An arginine on a helix crowded with basic side chains is the landmark of this site on the target, the cytotoxic translational repressor of a toxin-antitoxin stability system. The binder was an antibody Fv. All structures and binding effects described here were predicted by computer, and none was measured at the bench.

Target sequence: MNKINWTSKATKQARKLDRPVRVAIVDAVEQLAEMPDCQNVKALTNHLYGYRLRVGNYRVLFDWDGSIKIVEIQEVRKRDERTY

Starting Fv: VH: EVQLQQSGGELAKPGASVKMSCKSSGYTFSLYMMHWAKQAAGAGLEWIGYIFPVTGSIAYNAAFKGKATLAADKSSSTAYMAAAALTSEDSAVYYCARSDDRGMDYWGQGTTLTVSS VL: DVLMTQAPLTLPVSLGDQASISCRSSQALEKDPLVSSLEWYLQKPGQSPALLIYKISNRASGVPDRFSGSGSGTDFTLKISRVEAEDLGVYYCFQDREDTDTFGGGTKLEIK

The two are predicted to dock like this:
């Protein structure tokens, strides 16, 4: 199982979410311990971060290194409806 | 009822270390960020840092790196701040405060640290 | 480093006056509300600080509507439309930023 690390940027973004959304984000992120066998995950190309996890109207941007089994949570952002 | 109960006042000699606590009740401890702030006598508030128990993230004001150490114990719903290599400039009231999306909505009563030879 | 400068340092008023407290940041507030915000706190004599305003202009629970916050960029203002005795104390602005957080130096609201 992968270790989940949060950057300080992602942590501060998570703190600023409403409590129900914050709970949903934290719960969904815990499932990334099962990478690569995860639902709602998309690999990104030409992007600063490798992957996106969708949680309702939000996306979690993260990097995953399967060789050392680390998931690093980089940002928590509201989805841009015009691009998706 | 949300409460933050801080540990009692401390008297220390220069060069010593201290560890103070902030015990939470009335809410889910791990889901809220815990901040620490310093207020020397007659002075304003100075932000020390935070710990967010659910993510395990800790951040410090650069002025307090190497001086302060933050920790949290989820099982006892208690946050800790330790300070090392004390000088008289560390004499202050120290506050803990939890925050969510609306800021630091609950504060502890403060712990007074006096450093004297 | 980001500096938060409050003015005035001391604000003497008569009860019933309007009061206006300024907070100026050396760097603009980051635009994303999930990255940064601006808050105001009141520390009454002998008490711990208490939240008044969050996200620039939103009143915290139980805060009377005579308190209002405004501003953008580097300049922020807290206004009290009719000062009451319970409003006396030291007001702090606070900026939550991506890499650090900062309190302003404080403004003491006191009776003339």
């Amino acid at each position: 199982m992968n270790k989940i690390n949060w950057t300080s940027k992602a942590t501060k973004q998570a703190r600023k979410l409403d409590r129900p959304v914050r709970v949903a984000i934290v719960d969904a992120v815990e499932q990334l311990a099962e990478m690569p066998d995860c639902q709602n995950v998309k690999a990104l190309t030409n992007h600063l971060y490798g992957y996106r996890l969708r949680v309702g109207n939000y996306r979690v941007l993260f990097d995953w290194d399967g060789s050392i089994k680390i998931v690093e949570i980089q940002e928590v952002r509201k989805r841009d409806e015009r691009t998706y | 009822e949300v409460q933050l109960q801080q540990s009692g006042g401390e008297l220390a000699k220069p060069g010593a270390s201290v560890k103070m606590s902030c015990k939470s009740s009335g809410y889910t401890f791990s889901l809220y960020m815990m901040h620490w702030a310093k207020q020397a006598a007659g002075a304003g508030l100075e932000w020390i840092g935070y710990i967010f128990p659910v993510t395990g993230s800790i951040a410090y004001n650069a002025a307090f790196k190497g001086k302060a150490t933050l920790a949290a114990d989820k099982s006892s719903s208690t946050a800790y701040m330790a300070a090392a290599a004390l000088t008289s400039e560390d004499s202050a009231v120290y506050y803990c405060a939890r925050s969510d999306d609306r800021g630091m909505d609950y504060w502890g009563q403060g712990t007074t640290l006096t450093v004297s030879s | 480093d980001v500096l938060m400068t409050q003015a005035p340092l001391t604000l003497p008023v008569s009860l019933g006056d309007q009061a206006s407290i300024s907070c100026r940041s050396s760097q603009a507030l980051e635009k994303d509300p999930l990255v940064s915000s601006l808050e105001w706190y009141l520390q009454k004599p002998g008490q711990s600080p208490a939240l008044l305003i969050y996200k620039i202009s939103n009143r915290a629970s139980g805060v009377p509507d005579r308190f209002s916050g405004s501003g953008s960029g580097t300049d922020f203002t807290l206004k009290i439309s009719r000062v009451e005795a319970e409003d006396l104390g030291v007001y702090y602005c606070f900026q939550d930023r991506e890499d650090t957080d900062t309190f302003g130096g404080g403004t003491k609201l006191e009776i003339k």

Numbering is sequential along each chain. That arginine, target R15, initially lay against heavy-chain M33 and F52, while acidic light-chain residues paired with it and with target K9, K12, K16 and R77. Each trial was built on and compared with the best design so far, the working design.

Trial 1, heavy-chain Y32->E / light-chain V35->W, was predicted to impair binding. The glutamate in CDR-H1 formed a salt bridge with target R22, which the tyrosine had only grazed, and the tryptophan in CDR-L1 added packing against target Q13. However, heavy-chain F52 lost target R15 and light-chain L34 lost target L17, which may have outweighed those gains. Both replacements were dropped.

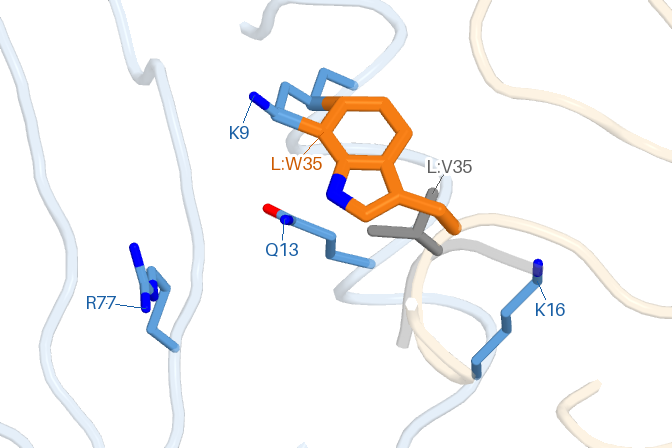
Light-chain V35->W, with the old side chain in gray, the new one in orange, and target K9, Q13, K16 and R77 in blue. These views use one predicted model apiece and draw its polar contacts as dashes; the text follows the consensus of the predictions, so the two can differ.

Trial 2, light-chain S37->D, was computed to be favorable. The CDR-L1 serine had scarcely reached target K16, whereas aspartate formed a salt bridge with it, a plausible source of the gain. Heavy-chain S99 also picked up a hydrogen bond to target R15. This became the working design.

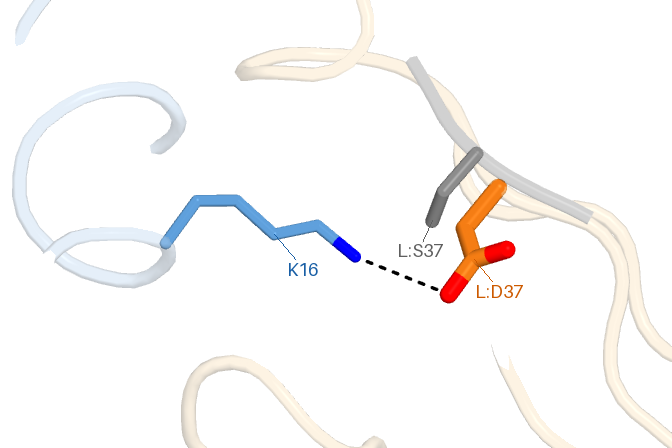
Light-chain S37->D beside target K16.

In trial 3, heavy-chain D101->E left predicted binding about the same. The longer CDR-H3 side chain kept the old contacts and reached target R22 for a salt bridge, but it remained near the like charge of target D18. The added ion pair brought no evident benefit, and the aspartate stayed.

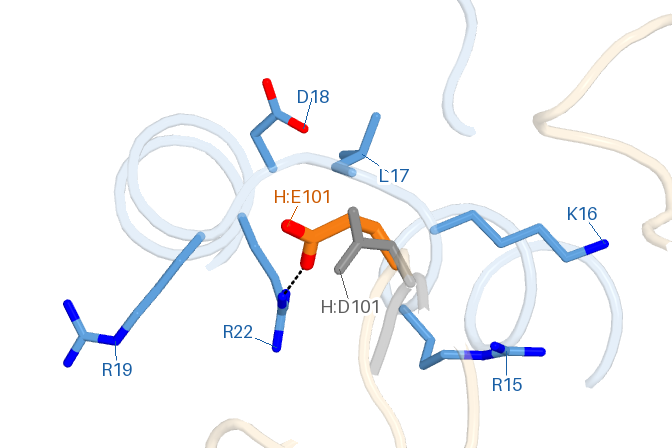
Heavy-chain D101->E with target R15, K16, D18 and R22.

Trial 4, heavy-chain T55->V / heavy-chain D105->V, was expected to give a stronger binder. In CDR-H2, valine gave up the threonine's hydrogen bond to target T11 but stayed against target W6, whose ring may prefer a nonpolar neighbor. Heavy-chain position 105, in CDR-H3, had no lasting target contact before or after, although an indirect contribution could not be excluded. Both replacements were carried forward.

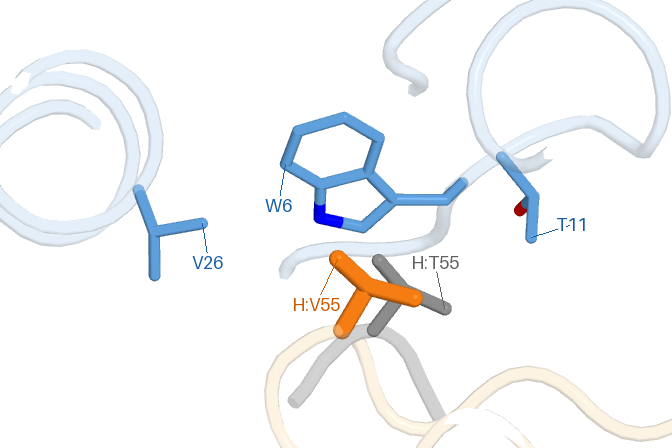
Heavy-chain T55->V near target W6, T11 and V26.

Trial 5 combined light-chain L34->E / light-chain D96->W and was computed to be unfavorable. In CDR-L3, salt bridges to target K12, R15 and K16 gave way to tryptophan packing on the same residues. In CDR-L1, glutamate lost the leucine's packing against target Q13, and light-chain D37 lost its bridge to target K16. Either replacement could have been responsible, and neither was kept.

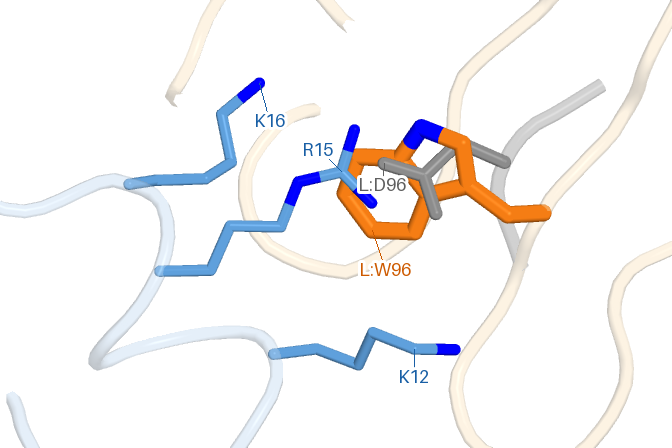
Light-chain D96->W with target K12, R15 and K16.

Trial 6, light-chain D101->Y, was predicted to impair binding severely. This CDR-L3 aspartate had formed a salt bridge with target K12, and tyrosine could only rest against the lysine without balancing its charge. Heavy-chain M33 and Y50 also lost their packing on that lysine, suggesting that the ion pair helped position it. The aspartate was retained.

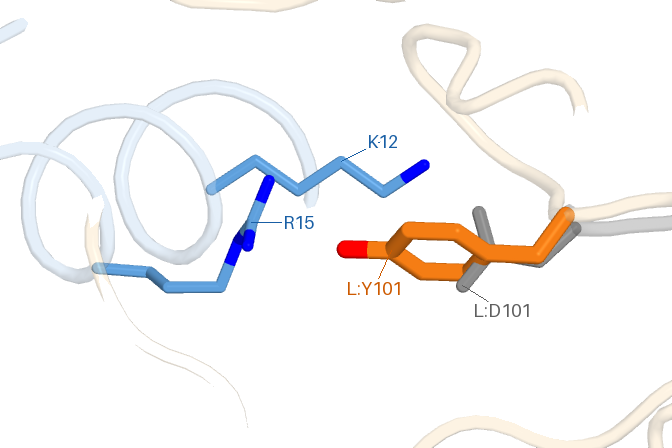
Light-chain D101->Y next to target K12 and R15.

With heavy-chain Y50->D, trial 7 was expected to yield a much weaker binder. The CDR-H2 tyrosine had lain against target T11 and K12, while the short aspartate hardly touched the lysine. Heavy-chain F52 also came away from target R15. Even on this basic surface, a negative charge apparently could not stand in for the ring, and the replacement was discarded.

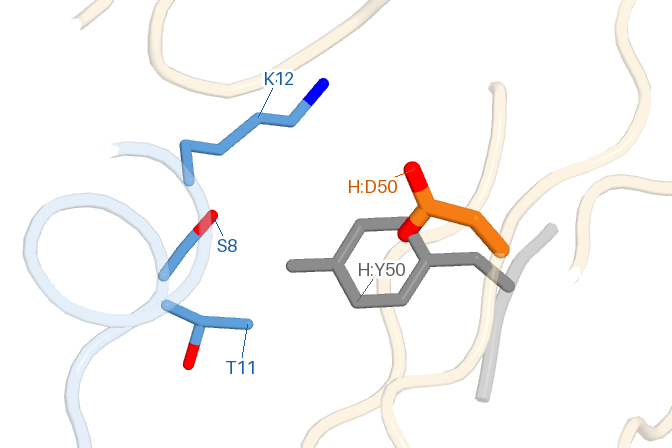
Heavy-chain Y50->D with target S8, T11 and K12.

Trial 8, heavy-chain F52->R / light-chain D96->H, was computed to be strongly unfavorable. The phenylalanine had covered target T11, A14, R15 and R22, and the aspartate had paired with target K12, R15 and K16. The variant could not be placed reliably, so its contacts were unknown. Adding positive charge while removing negative charge beside a basic helix was a likely problem, and the pair was dropped.

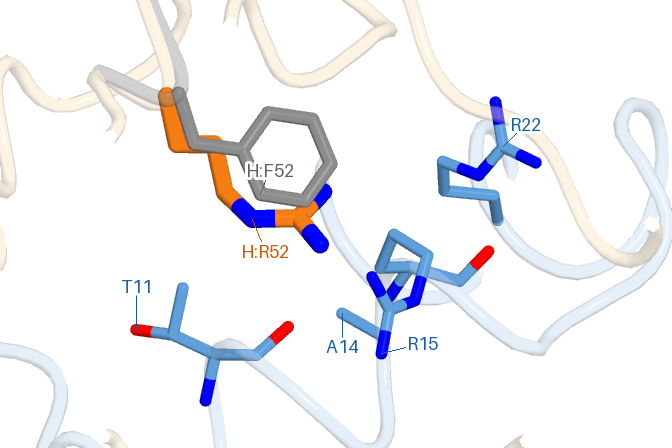
Heavy-chain F52->R, with the variant laid onto the earlier design's pose, near target T11, A14, R15 and R22.

In trial 9, heavy-chain V54->N was predicted to impair binding greatly. Both side chains touched target V26 from CDR-H2, and although heavy-chain F52 lost target A14, the contacts hardly explained so large an effect. One possibility is the cost of stripping water from an amide to set it against a hydrophobic residue. Valine stayed.

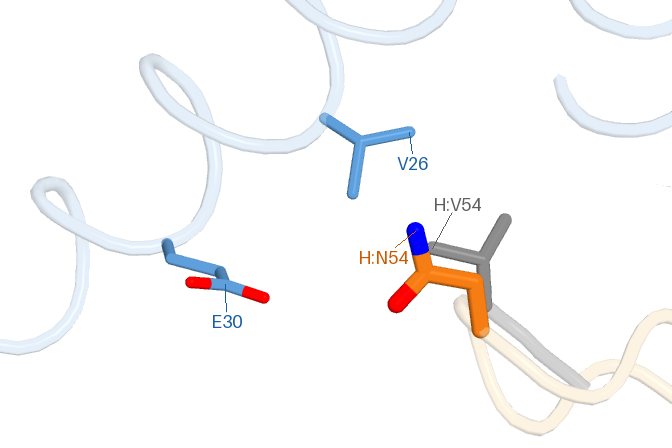
Heavy-chain V54->N beside target V26 and E30.

Trial 10, heavy-chain S57->V / light-chain D37->S, was computed to be roughly neutral. Valine in CDR-H2 lost the hydrogen bond to target T11 but packed on both that residue and target W6, while the return to serine removed the salt bridge to target K16. A gain may have offset a loss, though the valine was never tried alone. The working design was unchanged.

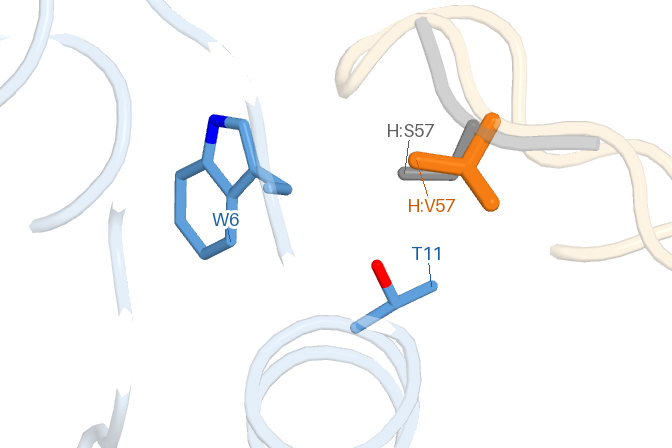
Heavy-chain S57->V with target W6 and T11.

A far weaker binder was expected from trial 11, heavy-chain V55->Q. Valine had rested on target W6, and no dependable binding arrangement emerged for glutamine. A longer, polar side chain probably suited that aromatic neighbor poorly, and it was not adopted.

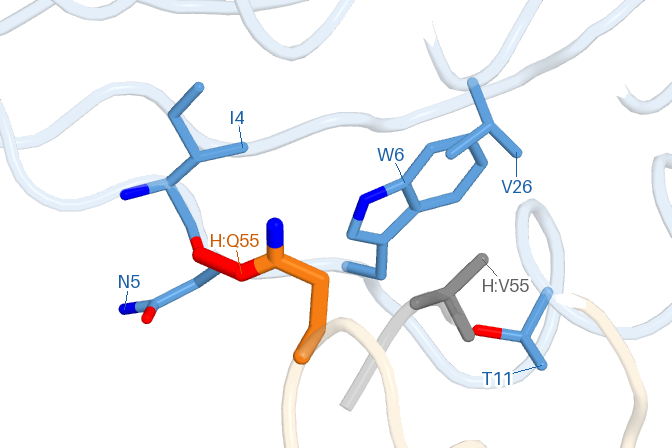
Heavy-chain V55->Q near target I4, W6, T11 and V26.

Trial 12, heavy-chain D100->E, made little difference to predicted binding. Either acid at this CDR-H3 position merely brushed target R15, so the extra length found no new partner. The aspartate remained.

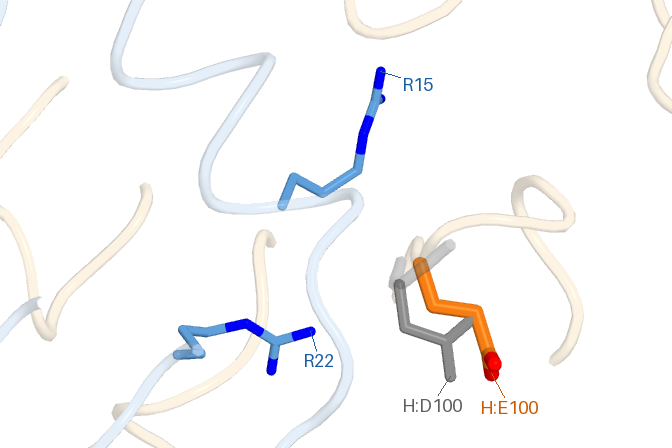
Heavy-chain D100->E with target R15 and R22.

In trial 13, light-chain D32->S was computed to be unfavorable. The CDR-L1 aspartate had made a hydrogen bond to target Q13 and a salt bridge with target R77, whereas serine only skimmed target E81. The bridge from light-chain D37 to target K16 went too. Relief from the nearby like charge of target E75 apparently did not compensate, and the replacement was set aside.

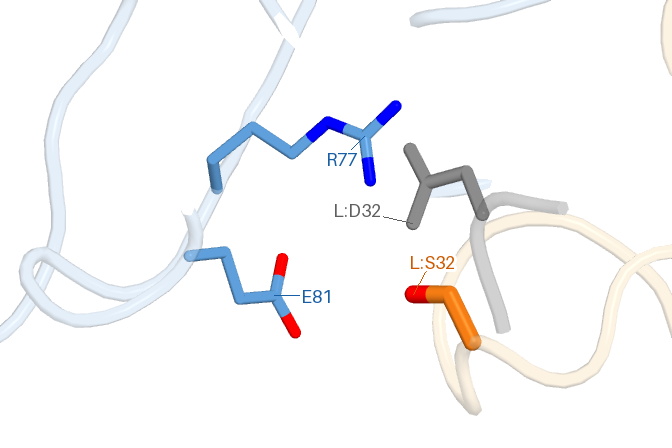
Light-chain D32->S, with the old binder laid onto the new pose, near target R77 and E81.

Trial 14, heavy-chain V55->L / light-chain D96->F, was predicted to improve binding. Leucine kept the contact with target W6 and extended to target T11. Phenylalanine surrendered the salt bridges to target K12, R15 and K16 and packed against the arginine, a residue that often associates well with aromatic rings. Elsewhere, light-chain K31, D32 and P33 settled against target Y84, while heavy-chain M33 and Y50 lost target K12. The new packing may have outweighed the losses, but neither replacement could be credited alone. Both entered the working design.

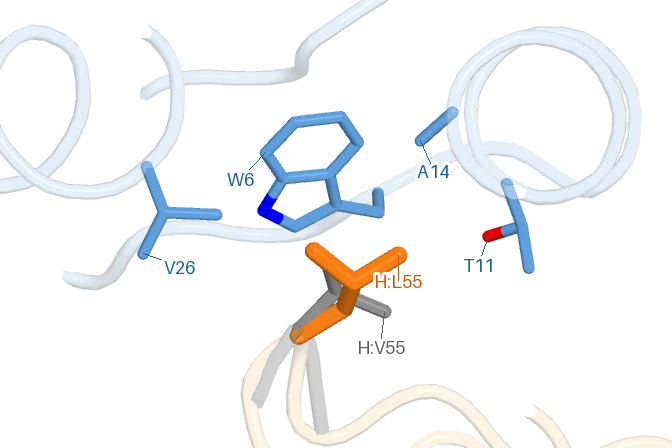
Heavy-chain V55->L with target W6, T11, A14 and V26.

Trial 15, heavy-chain F52->Y / heavy-chain V54->F, was expected to produce a much weaker binder. Tyrosine exchanged packing on target R22 for a hydrogen bond, and the new phenylalanine reached target V23 as well as V26. Meanwhile, heavy-chain L31 lost target V23, heavy-chain S99 lost target R15, and light-chain K31 lost target Y84. Extra bulk in CDR-H2 may have disturbed the wider fit, and the pair was rejected.

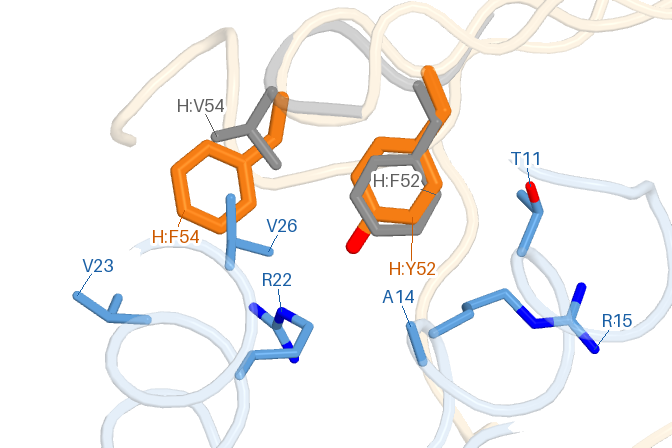
Heavy-chain F52->Y / heavy-chain V54->F with target T11, R15, R22, V23 and V26.

The best design overall came from trial 14 and was expected to be a far stronger binder than the starting Fv, with a confidently modelled interface. Relative to the start, it carried heavy-chain T55->L / heavy-chain D105->V / light-chain S37->D / light-chain D96->F.

Final Fv: VH: EVQLQQSGGELAKPGASVKMSCKSSGYTFSLYMMHWAKQAAGAGLEWIGYIFPVLGSIAYNAAFKGKATLAADKSSSTAYMAAAALTSEDSAVYYCARSDDRGMVYWGQGTTLTVSS VL: DVLMTQAPLTLPVSLGDQASISCRSSQALEKDPLVSDLEWYLQKPGQSPALLIYKISNRASGVPDRFSGSGSGTDFTLKISRVEAEDLGVYYCFQFREDTDTFGGGTKLEIK

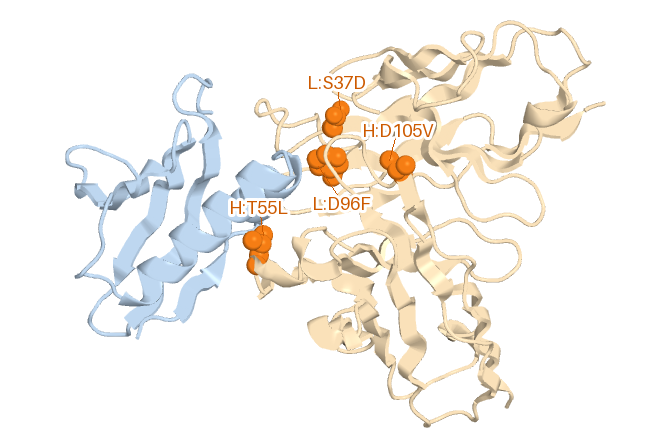
The whole final complex, with the target in pale blue, the binder in pale orange and side chains that differ from the start as orange spheres.

Against this target, the predictions favored a largely nonpolar CDR-H2. That meant tyrosine at heavy-chain 50 against target T11, valine at heavy-chain 54 against target V26, and an aliphatic residue at heavy-chain 55 against target W6. Heavy-chain F52 spanned target T11, R15 and R22 and seemed best left alone, although it was only changed in pairs.

On the light chain, the predictions favored well-placed acids: light-chain D101 for target K12 and light-chain D32 for target R77. Light-chain D37 helped when introduced, though its bridge to target K16 was not among the final contacts. Light-chain 96 could trade its charge for phenylalanine against target R15, at least alongside heavy-chain L55, whereas pairs containing tryptophan or histidine there fared poorly.

The predictions argued against amides at heavy-chain 54 or 55, a short acid at heavy-chain 50, enlarging heavy-chain 52 and 54 together, and removing the acids facing target K12 and R77. Extra salt bridges to target R22 brought no computed gain in the variants that made them.